Antibody Fv edits against a Mycobacteriales decarboxylase domain protein

The target is the oxo-4-hydroxy-4-carboxy-5-ureidoimidazoline decarboxylase domain-containing protein from Mycobacteriales.

Target sequence: MVMHKGIGLERFNSLPRTRAIHALYSCCCSVTWAEKVADGRPYPDRAALLKAAEVELPALSEADRDRLFDSFVRQEFTERTTELLTRLTRERINRLLGPSDGYPEY

Starting Fv: VH: EVQLVQSGAEVKKPGASVKVSCKASGYTFTNSVFHWVRQAPGQGLEWIGGIDPDLNLTVYRRKFQGRVTMTADTSTSTVYMELSSLRSEDTAVYYCARYSLDSPRAVWGQGTLVTVSS VL: DVQVTQSPSSLSASVGDRVTITCRSSQSLSSEWAPDRLSWYLHKPGKAPQLLIYEASTRASGVPDRFSGSGSGTDFTLTISSLQPEDFATYYCMQNLLMKWTFGQGTKVEIK

A model of the two together, with the target as the first chain:
């Protein structure tokens, strides 16, 4: 499925700003967050990107935090702890970038 | 190469506790969740819980809440599962599995037989 | 809690048959922000579970192309296009949502 193919860190770092913001919006549902993370490029490694993304999470509004948890996640988790938000965001960024050691062959 | 090596088989009496270890080699704990799954004789696979060592985040299946504790020791790359108040129906092979957020391929340990008998 | 139900619970088949196993989640597993986090496992006695399919349709490394997964939302299917002798085992679907794993009850595939 095309949405499961990651773009990799190198390509993410080199995206035009508008496209980087659009890709990041799919991870967090916040334009302000996406702009801040996009403007921190280039990132030297995946860990640096994940850390920058995490640092910006406390600034999310309550509405933004609620959007991060879709209806399925909300039904399974009643508390929206910082750890769960960080974990969810990490999952989405890792999917955007794809496997760090590449995809398996067909 | 990633390997998960679990501690050896255990025989316990009802009411006791067991602590199973799972040592990871060939990779780091970063972006990883370690899961514990068991299979009792004649039964299917049953998830017990998981731990994210980076976030110190644990999630347990409701059935085991209050009887299970999962911990991690980052310095030795080892995760642990402790199950207390053992019953005969806790007799099972216990597996650890690692799921990486940046590599969605699971790796499994070899399993640890825990036998609970009077 | 999410419930994941497999069908059938068991089946008998011959080498060369096409086998289809279904998995239904009590809640949708897909969203615009997260792909379907459904996996298929093969399990034989005395061995660790073997991952076949992850994210609904992606084959794990080293898994033969006779195994395929499909579906989205609440309904998922594992298909074995031509059953081989080594494929007689118990198959499990498993939902992974933010650290929570939920296994189906299993489907035992037996030789006819």
């Amino acid at each position: 499925m095309v949405m499961h193919k990651g773009i990799g860190l190198e390509r993410f770092n080199s995206l035009p700003r508008t496209r980087a913001i659009h890709a990041l919006y799919s991870c967090c549902c916040s334009v302000t967050w996406a702009e801040k993370v996009a403007d921190g490029r280039p990132y030297p490694d995946r860990a640096a990107l994940l850390k920058a993304a995490e640092v910006e999470l406390p600034a999310l509004s309550e509405a933004d935090r609620d959007r991060l948890f879709d209806s399925f996640v909300r039904q399974e988790f009643t508390e929206r702890t910082t750890e769960l938000l960080t974990r969810l965001t990490r999952e989405r960024i890792n999917r955007l970038l794809g496997p760090s050691d590449g995809y398996p062959e067909y | 190469e990633v390997q998960l090596v679990q501690s050896g088989a255990e025989v316990k009496k009802p009411g006791a506790s067991v602590k199973v270890s799972c040592k990871a080699s060939g990779y780091t704990f970063t972006n990883s969740v370690f899961h514990w799954v068991r299979q009792a004789p004649g039964q299917g696979l049953e998830w017990i819980g998981g731990i994210d060592p980076d976030l110190n985040l644990t999630v347990y299946r409701r059935k085991f809440q209050g009887r299970v504790t999962m911990t991690a020791d980052t310095s030795t790359s080892t995760v642990y599962m402790e199950l207390s108040s053992l019953r005969s129906e806790d007799t099972a092979v216990y597996y650890c599995a690692r799921y990486s957020l940046d590599s969605p391929r699971a790796v499994w340990g070899q399993g640890t037989l825990v036998t609970v008998s009077s | 809690d999410v419930q994941v139900t497999q069908s059938p619970s068991s089946l008998s088949a011959s080498v060369g048959d096409r086998v289809t196993i279904t998995c239904r989640s009590s809640q949708s597993l897909s969203s615009e922000w997260a792909p379907d986090r459904l996996s298929w496992y093969l399990h034989k006695p005395g061995k660790a579970p073997q991952l076949l399919i992850y994210e609904a349709s992606t084959r794990a490394s080293g898994v033969p192309d006779r195994f395929s997964g499909s579906g989205s939302g609440t309904d998922f299917t594992l298909t074995i296009s031509s059953l081989q002798p080594e494929d007689f085992a118990t198959y499990y679907c498993m939902q992974n949502l933010l650290m929570k794993w939920t296994f189906g009850q299993g489907t035992k595939v037996e030789i006819k």

Nothing here is measured experimentally; structures and binding effects are all computational predictions.

The first design makes the edit L:L97→E in CDR-L3 (H: and L: mark the heavy and light chains, target residues have no prefix, and numbering is sequential along each chain). The leucine rests against F72 and E76. Relative to the start, the variant is predicted to bind better. The pose shifts, and the glutamate forms salt bridges with R74 and R95 plus a backbone hydrogen bond to Q75. An acid probably suits a position within reach of these arginines. This becomes the parent sequence, against which new edits are judged.

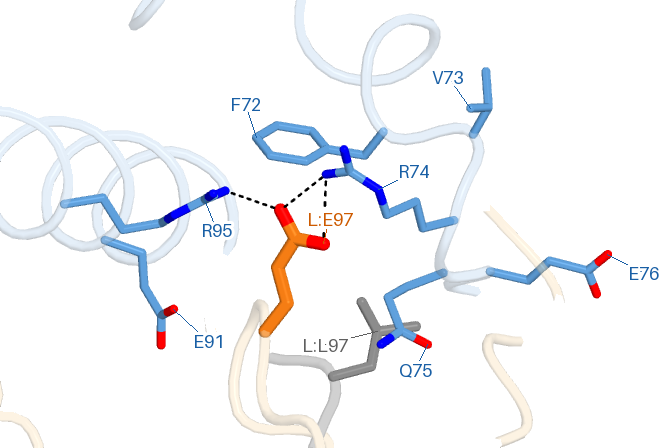
L:L97→E near F72, R74, Q75 and R95, with the old side chain gray, the new one orange and target residues blue. Only one of the repeated predictions is pictured each time, with dashes for its possible hydrogen bonds; the description keeps to bonds found in a majority of the models.

Next, L:W33→F and L:A34→R come together in CDR-L1. The tryptophan lies against R19, H22, A23 and L96 and hydrogen bonds to H22, while the alanine touches R95. This variant loses a great deal of predicted affinity and has no reliable pose. Phenylalanine lacks the indole NH, and the arginine would add positive charge beside R95, so either edit could be responsible.

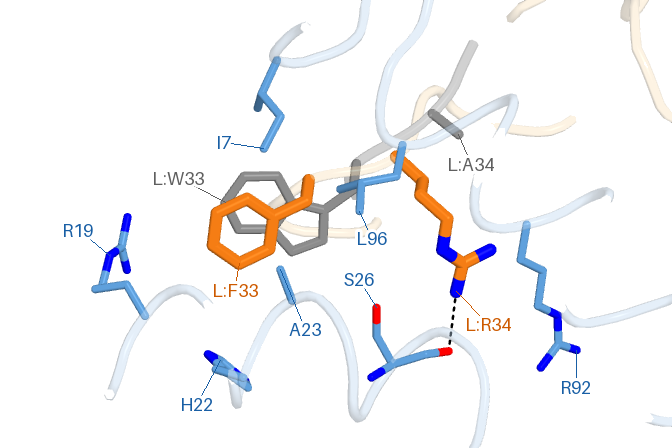
L:W33→F and L:A34→R with R19, H22, R92 and L96.

L:P35→T replaces a CDR-L1 proline that contacts H4 and K5 and makes a backbone hydrogen bond to R95. The computed change in binding is a large decrease. No dependable pose emerges, so it is only a guess that the rigid proline ring holds the loop in shape.

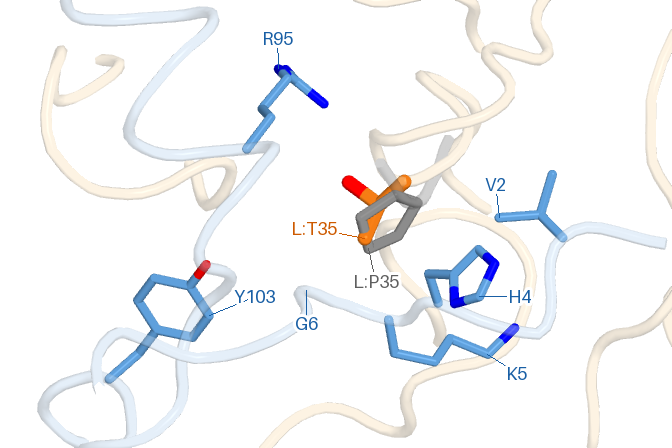
L:P35→T with H4, K5 and R95.

Another design pairs L:A34→L with L:L98→N. The alanine touches only R95; the CDR-L3 leucine contacts F72, Q75 and L88, with a backbone hydrogen bond to E91. Compared with the parent sequence, the pair shows a gain in predicted affinity, and both edits are carried forward. L:L34 reaches S26, R92, R95 and L96, while L:N98 stays against L88 and hydrogen bonds to R92 and the V73 backbone. Nearby, L:E32 gains a salt bridge to R19. Fuller packing and new polar bonds may both help, but their shares cannot be separated.

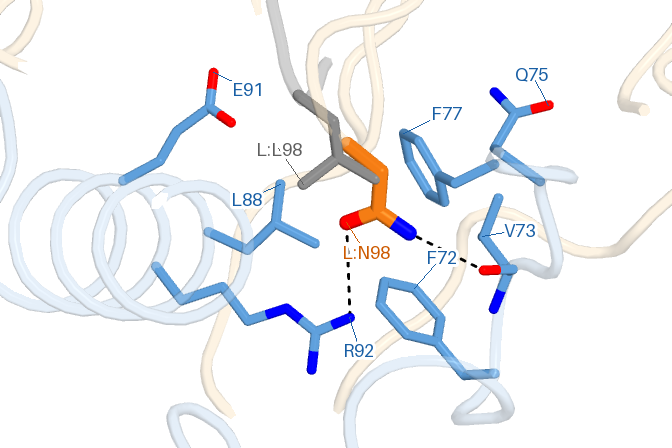
L:L98→N with V73, L88, E91 and R92.

In CDR-H3, H:D102→K replaces an aspartate that sits against S100 and hydrogen bonds to it, including backbone to backbone. The variant shows much poorer modelled binding. It cannot be placed on the target with confidence; a long, positive side chain plausibly fails to reproduce the short acid's fit against this target loop.

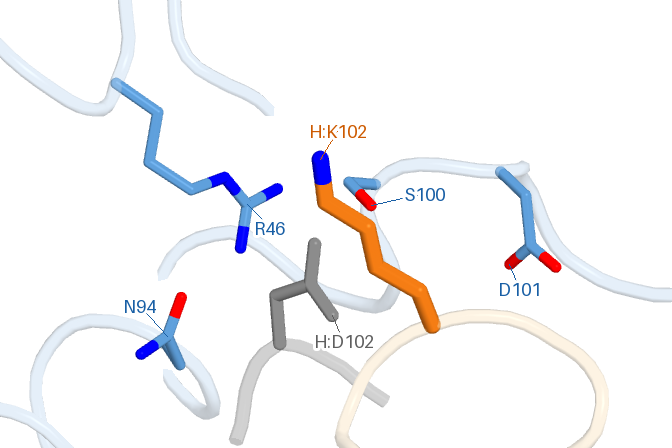
H:D102→K laid onto the parent's pose, with R46, S100 and D101.

H:D52→Q alters a CDR-H2 aspartate that forms a salt bridge with R87. The edit is expected to be strongly detrimental to binding. Glutamine still touches R87 and hydrogen bonds to it, but the charge pairing is gone, as is the backbone-to-backbone bond between H:D102 and S100. A neutral hydrogen bond seems a poor substitute for the acid here.

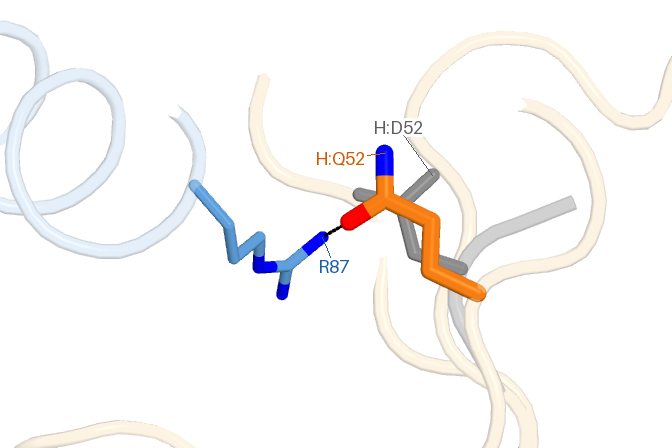
H:D52→Q beside R87.

In the same loop, H:L55→K changes a leucine lying along a target helix at E83, T86 and R87. Relative to the parent sequence, it is predicted to bind far worse. There is no trustworthy pose to inspect. The leucine probably covers the nonpolar parts of those side chains, where lysine would bring a like charge up to R87.

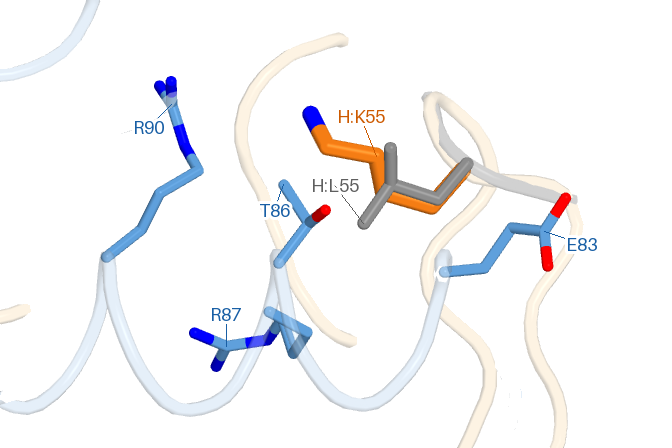
H:L55→K laid onto the parent's pose, with E83, T86, R87 and R90.

L:R37→Y swaps out a CDR-L1 arginine that forms a salt bridge with E91 but also presses against the positive R95. The variant roughly keeps its predicted affinity, and the parent sequence stays as it is. Tyrosine contacts only R95, so losing an attraction and relieving a repulsion may cancel out.

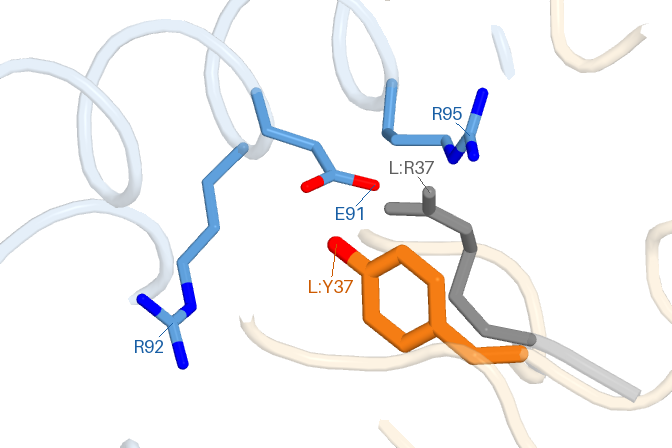
L:R37→Y with E91, R92 and R95.

H:D102→G is then combined with the reversion L:L34→A. The aspartate bonds to S100, and the leucine contacts S26, R92, R95 and L96. The computed effect on binding is a steep drop, with no convincing pose. Both edits strip away side-chain contacts, and glycine may also loosen CDR-H3, so neither can be blamed alone.

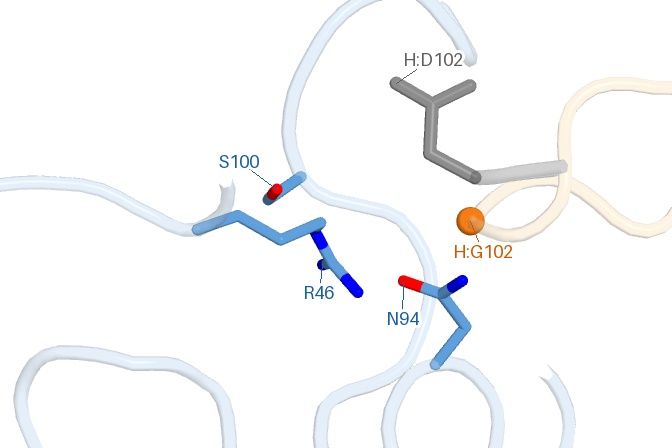
H:D102→G with R46, N94 and S100.

The next design joins L:W33→F to the reversion L:N98→L. The tryptophan now spans L15, R19, H22, A23, S26 and L96, and the asparagine bonds to V73 and R92. Compared with the parent sequence, this binder shows a large loss of modelled affinity. In a shifted pose, phenylalanine gives up L15, S26 and the H22 hydrogen bond, while the leucine only grazes the target. Both designs containing L:F33 fare badly, which suggests the indole matters, though neither isolates it.

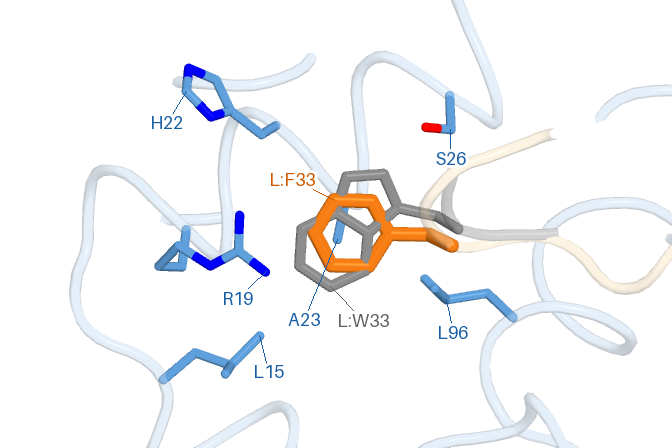
L:W33→F with L15, R19, H22, A23, S26 and L96.

H:D102→S puts a small, neutral side chain in place of the aspartate bonded to S100. The variant shows far poorer predicted binding. The pose moves, serine finds no lasting contact, and the salt bridge from H:R105 to D101 disappears. Taken with the lysine and glycine designs, this suggests the aspartate anchors CDR-H3 in a way that polarity alone cannot.

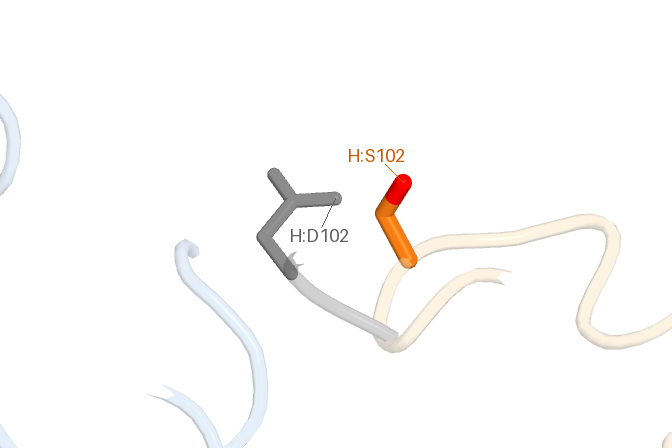
H:D102→S, with the old binder laid onto the new pose and no target residues drawn.

L:K100→N shortens a CDR-L3 lysine that lies against Q75 and F77 and hydrogen bonds to the E76 backbone. The edit is expected to be detrimental to binding. Asparagine hydrogen bonds to Q75 but loses E76 and F77, and L:N98 loses its bond to R92. Lysine's reach is probably what counts.

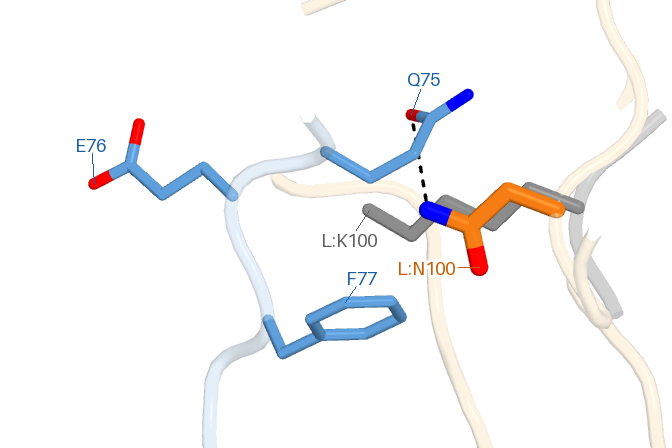
L:K100→N with Q75, E76 and F77.

L:P35→Y revisits the CDR-L1 proline, which now touches K5 and R95. It is predicted to bind worse than the parent sequence. Tyrosine retains the packing and backbone bond with R95 but loses K5. With threonine also unfavorable, proline's particular shape appears to matter.

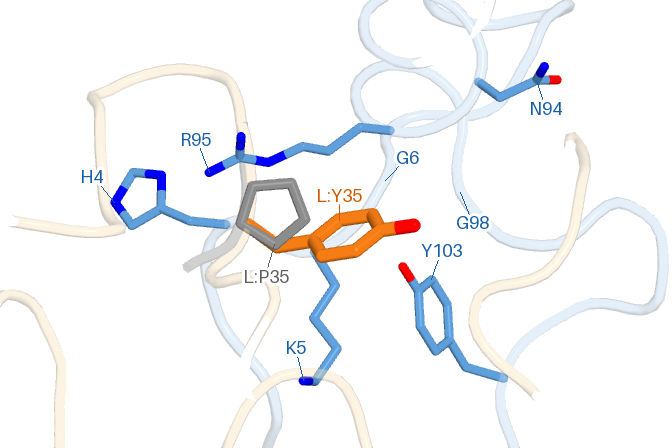
L:P35→Y with H4, K5 and R95.

L:R37→P again replaces the arginine that pairs with E91 and sits close to R95. This variant gains predicted affinity and becomes the parent sequence. Proline touches only R95, but hydrogen bonds appear elsewhere: backbone bonds from L:S28 to R74 and L:M99 to E91, and one from H:S103 to D101. Tyrosine also removes the charge yet brings no gain, so the benefit may come from proline constraining the loop.

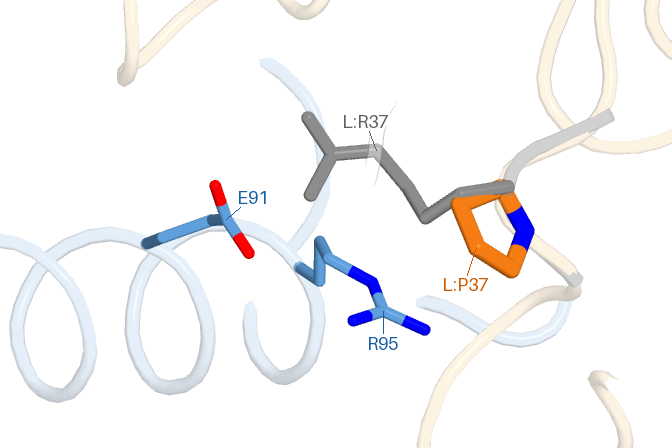
L:R37→P with E91 and R95.

L:S61→P is tried together with L:K100→N. The CDR-L2 serine only brushes P104, while the lysine holds F77 and the E76 backbone. The computed change in binding is a decrease. Proline settles against P104, but the asparagine has no stable partner, and H:V59 loses F77. Since L:K100→N is unfavorable alone, it is the likelier cause; the proline's own effect is unknown.

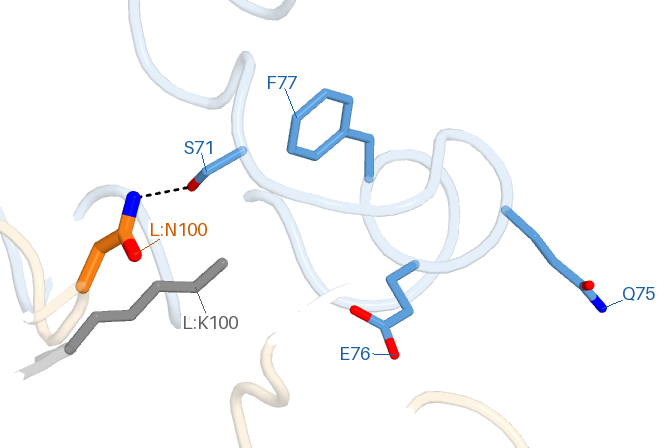
L:K100→N with S71, Q75, E76 and F77.

The best design overall carries L:A34→L, L:R37→P, L:L97→E and L:L98→N. It is predicted to bind far better than the start, with a confidently modelled interface.

Its sequence: VH: EVQLVQSGAEVKKPGASVKVSCKASGYTFTNSVFHWVRQAPGQGLEWIGGIDPDLNLTVYRRKFQGRVTMTADTSTSTVYMELSSLRSEDTAVYYCARYSLDSPRAVWGQGTLVTVSS VL: DVQVTQSPSSLSASVGDRVTITCRSSQSLSSEWLPDPLSWYLHKPGKAPQLLIYEASTRASGVPDRFSGSGSGTDFTLTISSLQPEDFATYYCMQNENMKWTFGQGTKVEIK

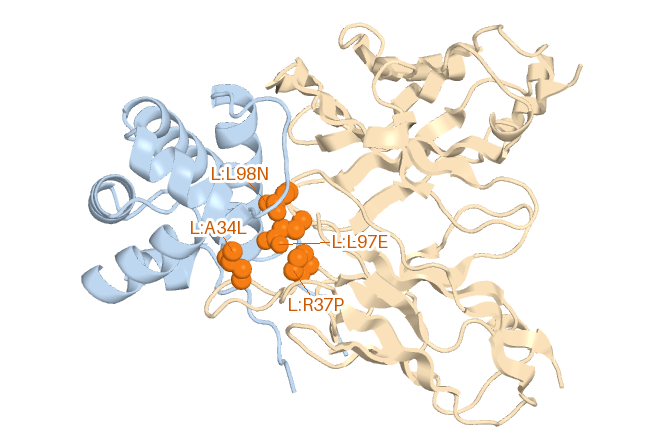
The final complex, with the target pale blue, the binder pale orange and side chains that differ from the start as orange spheres.

For this target, the predictions favor acids facing its helical arginines: H:D52 at R87, and L:E97 at R92 and R95. They favor hydrophobic cover on the helices, from a large indole at L:W33 and leucines at H:L55 and L:L34, with a hydrogen-bonding amide at L:N98, although those light-chain positions are only tested in paired edits. The target's loops are best met by the short acid H:D102 at S100 and the long L:K100 at E76 and F77. Prolines at L:P35 and L:P37 suit the surface around R95, possibly by shaping CDR-L1.

The predictions argue against putting lysine at H:L55 or H:D102, neutralizing H:D52 or H:D102, replacing L:P35, and shortening L:K100. They do not favor keeping every salt bridge, since the one from L:R37, made next to a like charge, can go without a predicted cost.